# Side-chain swaps in a minibinder against a WGR domain-containing protein

A methionine sits at the end of a β-strand in the target, a WGR domain-containing protein from Candidatus Competibacteraceae. An 89-residue minibinder gathers hydrophobic side chains around it, pairs its fourth strand with the target's strand, and lays its second helix across the adjoining sheet.

Target sequence: MSEWQISLIFQDDKSNKFWRARCIGNSLEVNFGRIGTQGQSQTKRYDSLEDAANELQKQAREKMKKGYVDGDGGPNEATAAPADAESASAAPAPAQCALTLTMGERRLELRLSVEGNALHTHSTEHYPNPEAAEAAFAQVRAALEADGYRPR

Starting binder: SLIRMIRRALEAIEEALEALEEIEPEEIVRYEAEDGSYIEIRRRDGEYRFNLGPGPEARMEADSPELAGRALELLYRMLERMLREELAQ

Computed backbone of the complex, before any changes:
């Protein structure tokens, strides 16, 4: 794992936040948030490592113009400490996604969530009548079998 | 027609998937057609939203670009199945 190449903090009466970044391959990873929390991470891919590094420096300069200074405010793998003491705000969690589609009498609902290293997918398709739902089931079964799935 | 609604939704999802890869923080991308139909993709504070309307009507909220992309891909496949079913009638 690469170390963070730039690590900044901004603290005043109303602010207590960090910003840190690194290049991994051709990608720029940025992690930011309130000091002591996991924060948010974003990764963007570039055509080359040089492009990612230029963007890293550009963003760092903009943060320093706003008053960020060198500082280590992100969650720290080495600083054991009671990082979990403030986990009171971290409890929630989970990356989630909810999606609905309405189309006449048809309705589709999807929910995705990540739990550990598992992606949970839950979907519901609403049909105007049971016969339509059974026909859709047959179509899904046939498509899965065509893709190599086998019934057991 | 149902077939037109499905095709429009498929096209909207394709555009949303492309926009999702390029959308900047705090950006809103909106497309609006002459008939009043629209697609909106929004990124704010790490949250991704997609809206489509007025017919068909869809809404998505996702906490990461990966989940957003996966949900849209799943919806695309469900709609393709529906389109094949409608065309086979």

All structures and outcomes here are computed, and none is measured. Each design alters the working design, the best binder so far, and is compared with it.

## 1. Ala9 to Val and Glu57 to Gln

The binder's Ala9, in the first helix, has no stable target contact, while Glu57, in the fourth strand, hydrogen-bonds backbone to backbone with target Thr102. With both swaps, the binder is predicted to bind better. Val9 reaches target Leu101, Gln57 keeps the backbone bond, and binder Glu86 gains a salt bridge to target Arg106. Added hydrophobic packing may help, though neither swap is tested alone. This becomes the working design.

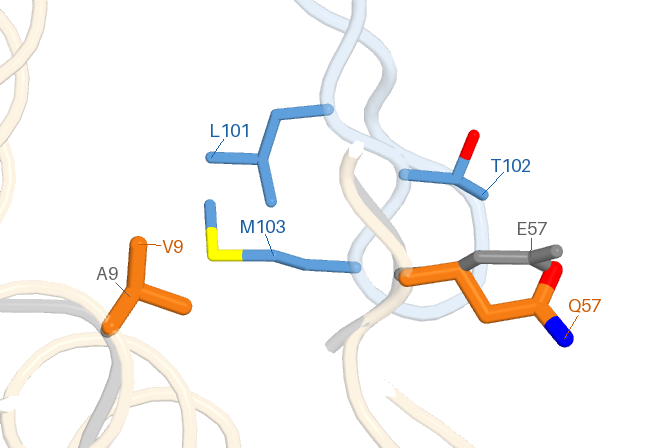
Ala9 to Val and Glu57 to Gln near Leu101, Thr102 and Met103, with old side chains gray, new ones orange and target residues blue. Throughout, dashed lines are the polar contacts of just the one model drawn; the text follows the consensus of the predictions, so the two can differ.

## 2. Arg59 to Pro

Binder Arg59 pairs through its backbone with target Thr100. Predicted binding is severely impaired. The binder shifts, losing this bond and the one from Gln57 to target Thr102. Proline lacks an amide hydrogen, which probably disrupts the strand pairing.

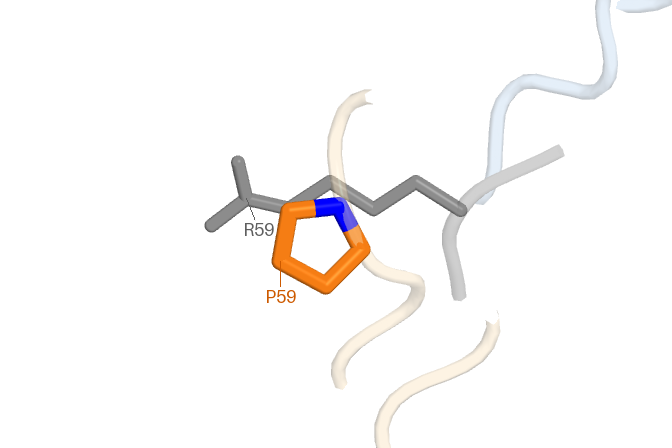
Arg59 to Pro, with no target residue close enough to draw.

## 3. Leu67 to Trp and Arg70 to Lys

In the binder's second helix, Leu67 contacts target Ala95, Gln96 and Leu112, and Arg70 contacts Leu112 and Leu119. Together, the swaps are a major setback for modelled binding. No reliable placement of the binder emerges. Tryptophan may be too bulky here, but its effect cannot be separated from lysine's.

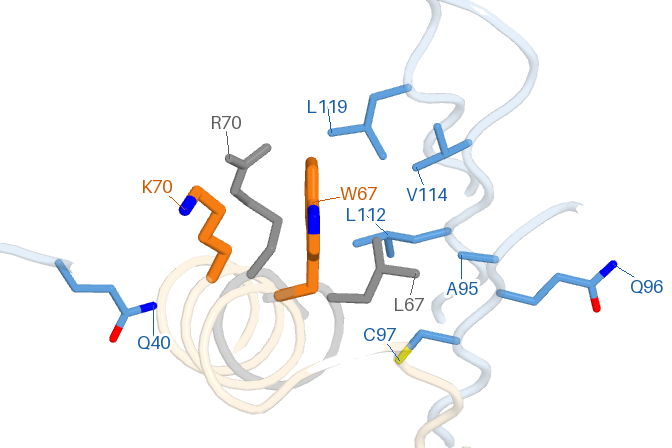
Leu67 to Trp and Arg70 to Lys, laid onto the earlier pose near target Ala95, Gln96, Leu112 and Leu119.

## 4. Glu86 to Gln

Near the binder's C-terminus, Glu86 forms the salt bridge with target Arg106. Computed affinity roughly matches that of the working design. Gln86 only grazes the arginine, suggesting that this peripheral charge pair contributes little. Glutamate stays.

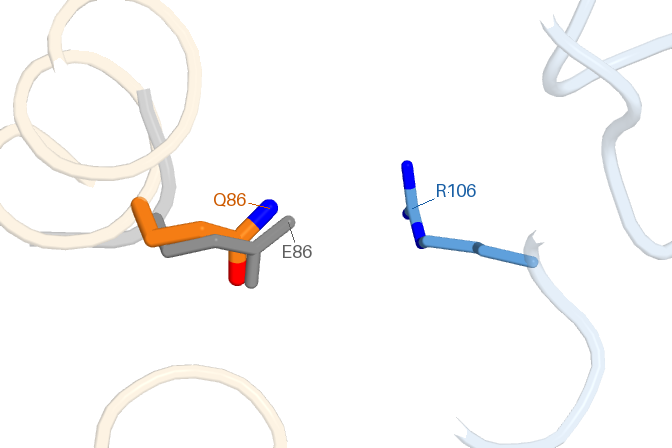
Glu86 to Gln beside target Arg106.

## 5. Leu75 to Phe

Binder Leu75, midway along the second helix, rests on target Leu99, Leu101 and Leu108. The swap is predicted to reduce affinity. Phenylalanine keeps these partners and adds target Leu110, which binder Leu74 now also touches and Met78 loses. The ring may crowd an already well-filled surface.

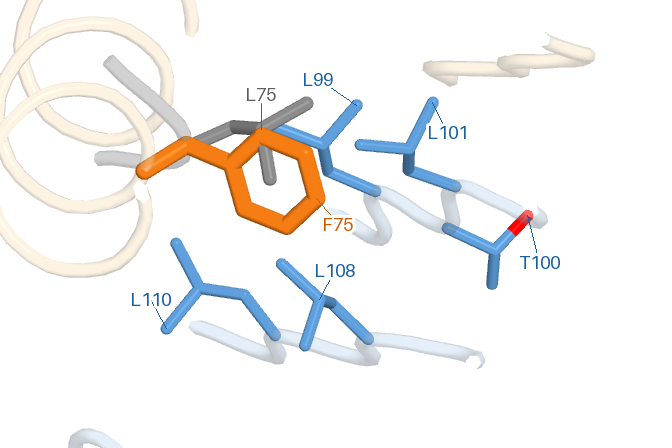
Leu75 to Phe among target Leu99, Leu101, Leu108 and Leu110.

## 6. Leu67 to Tyr and Met78 to Gly

Binder Leu67 lies against target Ala95, Gln96 and Leu112; further along the helix, Met78 covers Leu108, Leu110 and Glu125. This variant is expected to bind far less strongly. The prediction finds no dependable binding arrangement. An aromatic ring may again fit poorly at 67, but glycine also removes packing and tends to destabilize helices.

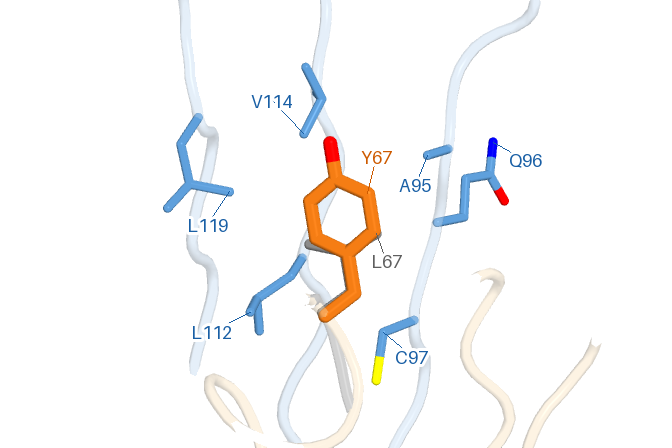
Leu67 to Tyr, laid onto the earlier pose near target Ala95, Gln96, Cys97 and Leu112.

## 7. Leu74 to Asn

Binder Leu74, in the second helix, leans on target Leu112. With asparagine in place, the binder is predicted to bind about as well. Asn74 merely brushes target Leu110, Leu112 and Thr121, so close packing here appears dispensable. The working design keeps leucine.

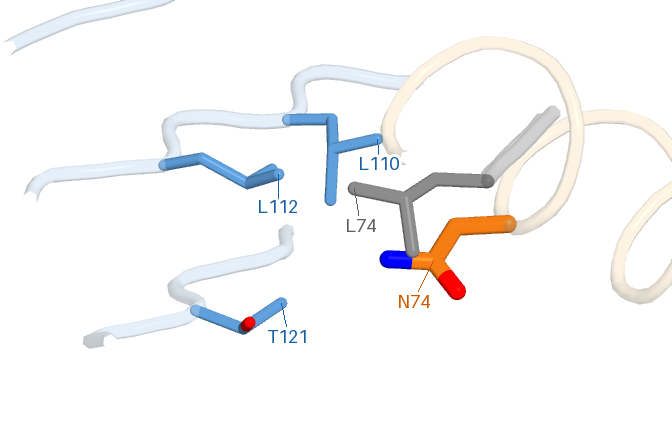
Leu74 to Asn near target Leu110, Leu112 and Thr121.

## 8. Ala62 to Gln

Ala62 ends the binder's fourth strand, against target Cys97. Modelled binding is greatly impaired. Glutamine still touches the cysteine, but neighbouring binder Asp63 loses its contact with target Ala95 and its backbone pairing with Gln96. The longer side chain probably pries this end of the pairing apart.

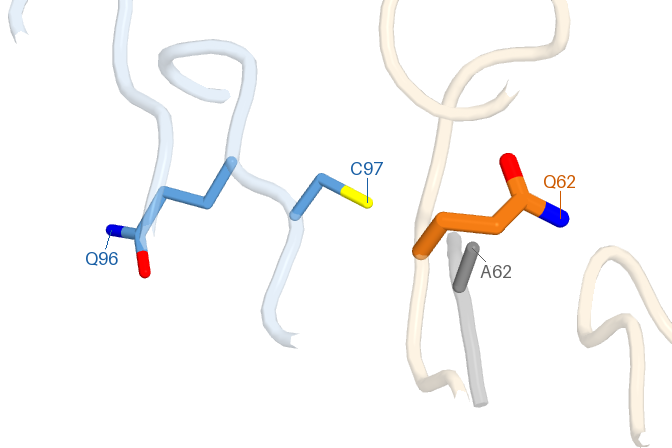
Ala62 to Gln beside target Gln96 and Cys97.

## 9. Leu2 to Glu and Gln57 to Ser

At the binder's N-terminus, Leu2 touches target Met103 and Arg106, while Gln57 pairs with Thr102. The combination is neutral for predicted binding and is not retained. Glu2 makes only glancing contact with the arginine. Ser57 preserves the hydrogen bond, as expected of a main-chain interaction.

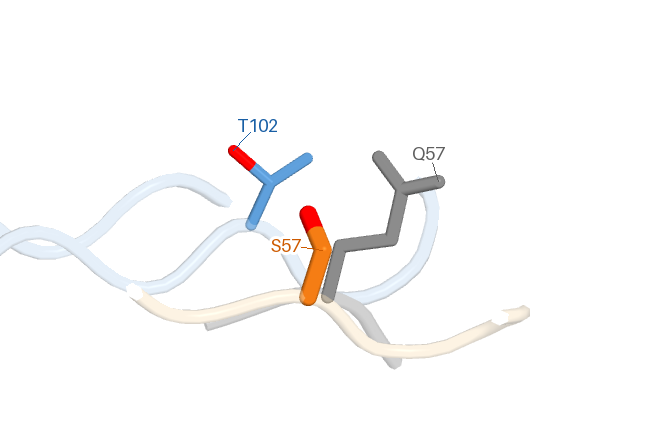
Gln57 to Ser opposite target Thr102.

## 10. Asp63 to Asn

In the loop after the fourth strand, binder Asp63 touches target Ala95 and Gln96 and hydrogen-bonds to the latter's backbone. Computed affinity increases. Asn63 keeps the hydrogen bonding and extends it to the backbone of target Pro94, while binder Leu67 reaches target Val114. The likely reason is that asparagine can donate a hydrogen bond to a carbonyl, which charged aspartate cannot. Asn63 joins the working design.

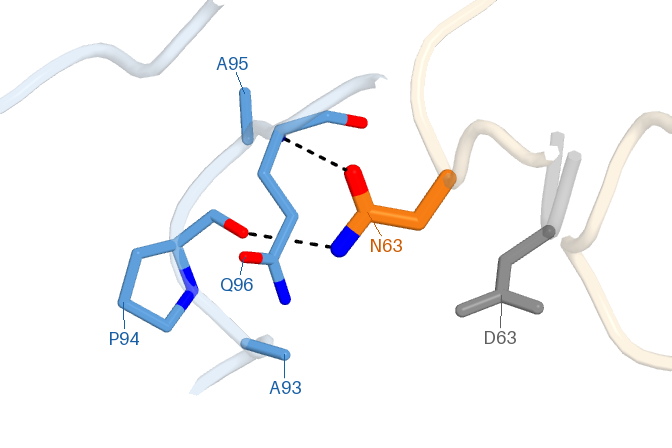
Asp63 to Asn beside target Pro94, Ala95 and Gln96.

## 11. Arg59 to Tyr

Binder Arg59 meets target Thr100 through the main chain. The swap is predicted to be affinity-neutral. Tyrosine maintains the bond, suggesting that the backbone matters more here than the charge. Arginine remains.

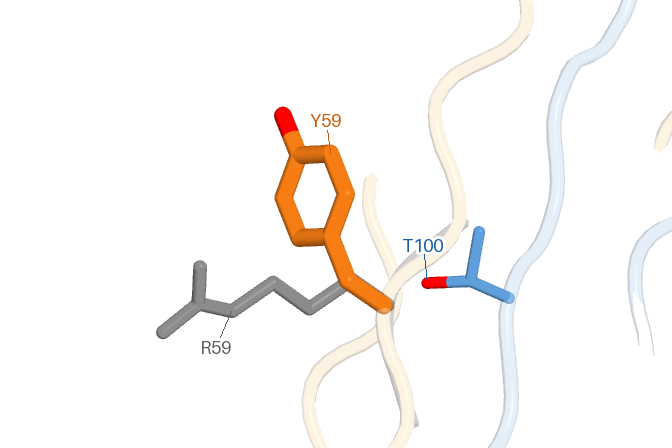
Arg59 to Tyr opposite target Thr100.

## 12. Leu2 to Pro and Arg59 to Met

Binder Leu2 contacts target Met103 and Arg106, and Arg59 pairs with Thr100. This variant is expected to bind about as strongly as the working design, which stands. Met59 keeps the pairing, while Pro2 scarcely reaches Arg106. Proline is probably tolerated because a helix's first turn does not need its amide hydrogen.

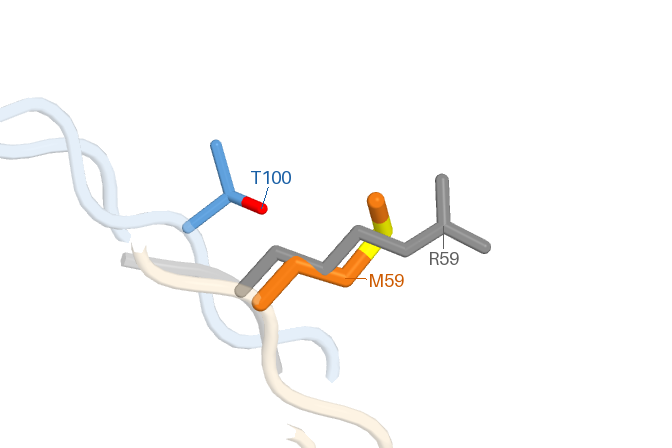
Arg59 to Met opposite target Thr100.

## 13. Leu67 to Ile

Binder Leu67 now nestles against target Ala95, Gln96, Leu112 and Val114. With isoleucine, predicted binding is about the same. Ile67 trades Val114 for target Cys97 and Ser113, consistent with room for either aliphatic side chain of this size. Leucine is kept.

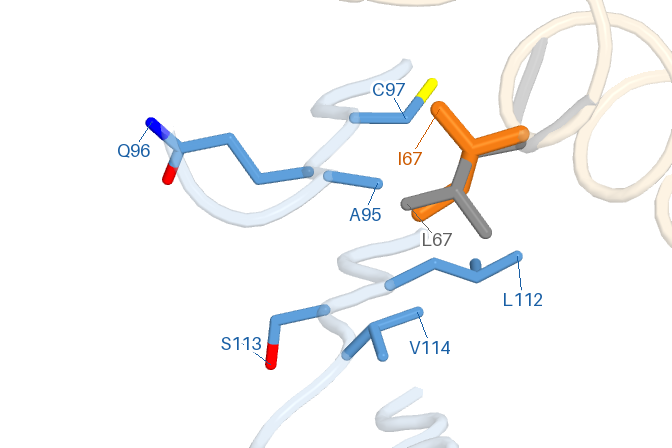
Leu67 to Ile among target Ala95, Gln96, Cys97, Leu112, Ser113 and Val114.

## 14. Met78 to Val and Glu85 to Met

In the binder's second helix, Met78 contacts target Leu108, Leu110 and Glu125, and Glu85 touches Gln139. Modelled binding is improved. Val78 gives up Leu110, which binder Leu74 takes over, and Met85 spreads across Ala135, Ala136 and Gln139 on a target helix. Methionine plausibly suits these alanines better than glutamate does, although the credit cannot be divided between the swaps. Both enter the working design.

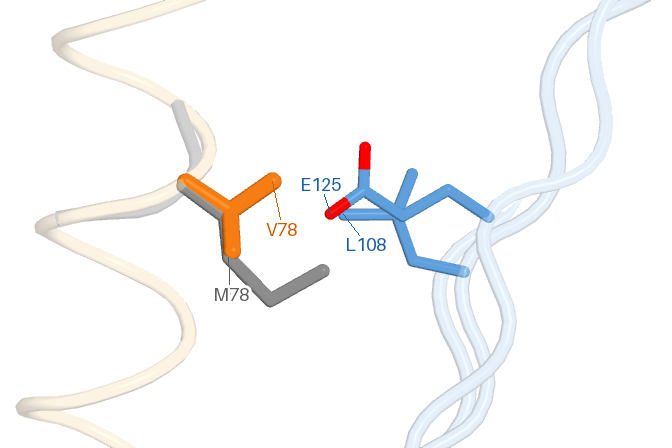
Met78 to Val beside target Leu108 and Glu125.

## 15. Tyr31 to Gln and Arg59 to Gln

Tyr31, in the binder's first strand, has no persistent target contact, while Arg59 pairs with target Thr100. The swaps are neutral for computed binding and are set aside. Gln31 likewise makes no lasting contact and Gln59 retains the backbone bond, which probably explains the tolerance.

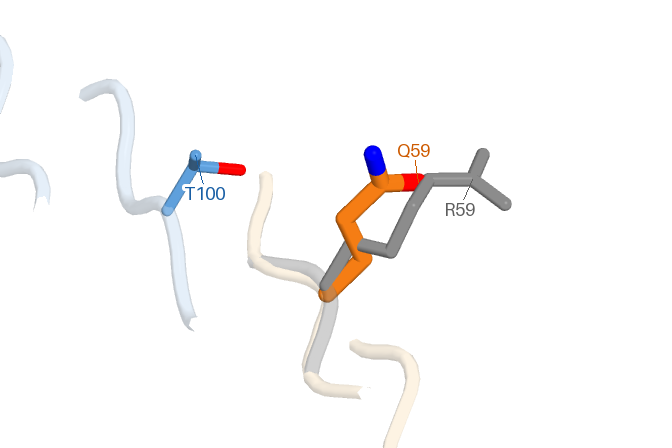
Arg59 to Gln opposite target Thr100.

## 16. Glu15 to Leu and Glu22 to Ile

In the binder's first helix, Glu15 has no regular target partner, and Glu22 hydrogen-bonds through its backbone to target Lys17. Predicted affinity is essentially unchanged, so neither swap is kept. The binder shifts and neither new residue holds a contact, suggesting that the Lys17 bond is incidental.

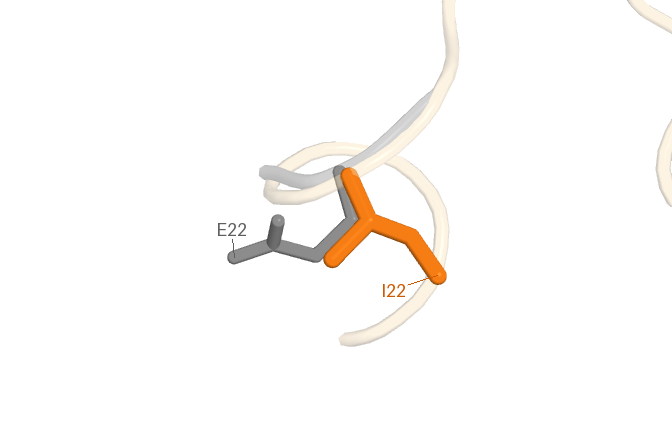
Glu22 to Ile, with no target residue close enough to draw.

## What the target asks of a binder

The best binder is design 14, carrying Val9, Gln57, Asn63, Val78 and Met85. Its interface is confidently modelled, and it is predicted to bind far better than the starting sequence.

Final binder: SLIRMIRRVLEAIEEALEALEEIEPEEIVRYEAEDGSYIEIRRRDGEYRFNLGPGPQARMEANSPELAGRALELLYRVLERMLRMELAQ

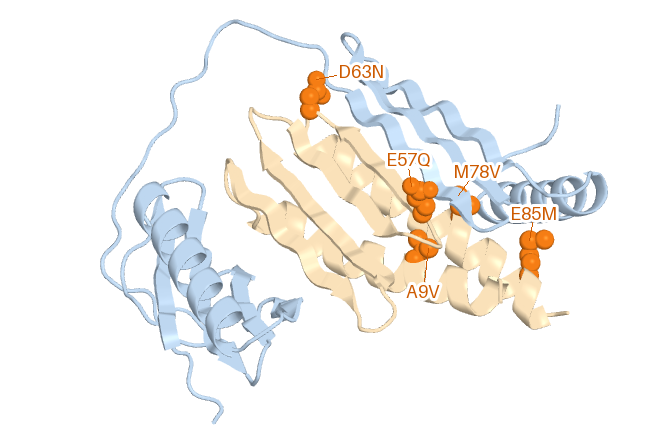
The final complex, with the target pale blue, the binder pale orange and side chains that differ from the start as orange spheres.

The predictions favor unbroken backbone pairing of binder positions 57, 59, 61 and 63 with target Thr102, Thr100, Ala98 and Gln96. Varied side chains serve at 57 and 59, but proline at 59 should be avoided. Small alanine is preferred to glutamine at 62, against target Cys97, and asparagine to aspartate at 63.

Beside this pairing, the modelled interface rests on aliphatic packing: binder Met5, Ile6, Val9 and Leu79 around target Leu101 and Met103, leucine or isoleucine at 67, and leucine rather than phenylalanine at 75. Val78 and Met85 are favored as a pair, with binder Arg81 forming a salt bridge to target Glu125 nearby. Aromatics at 67 and glycine at 78 are best avoided, although each is tested only alongside another swap. Binder positions 2, 74 and 86 appear forgiving.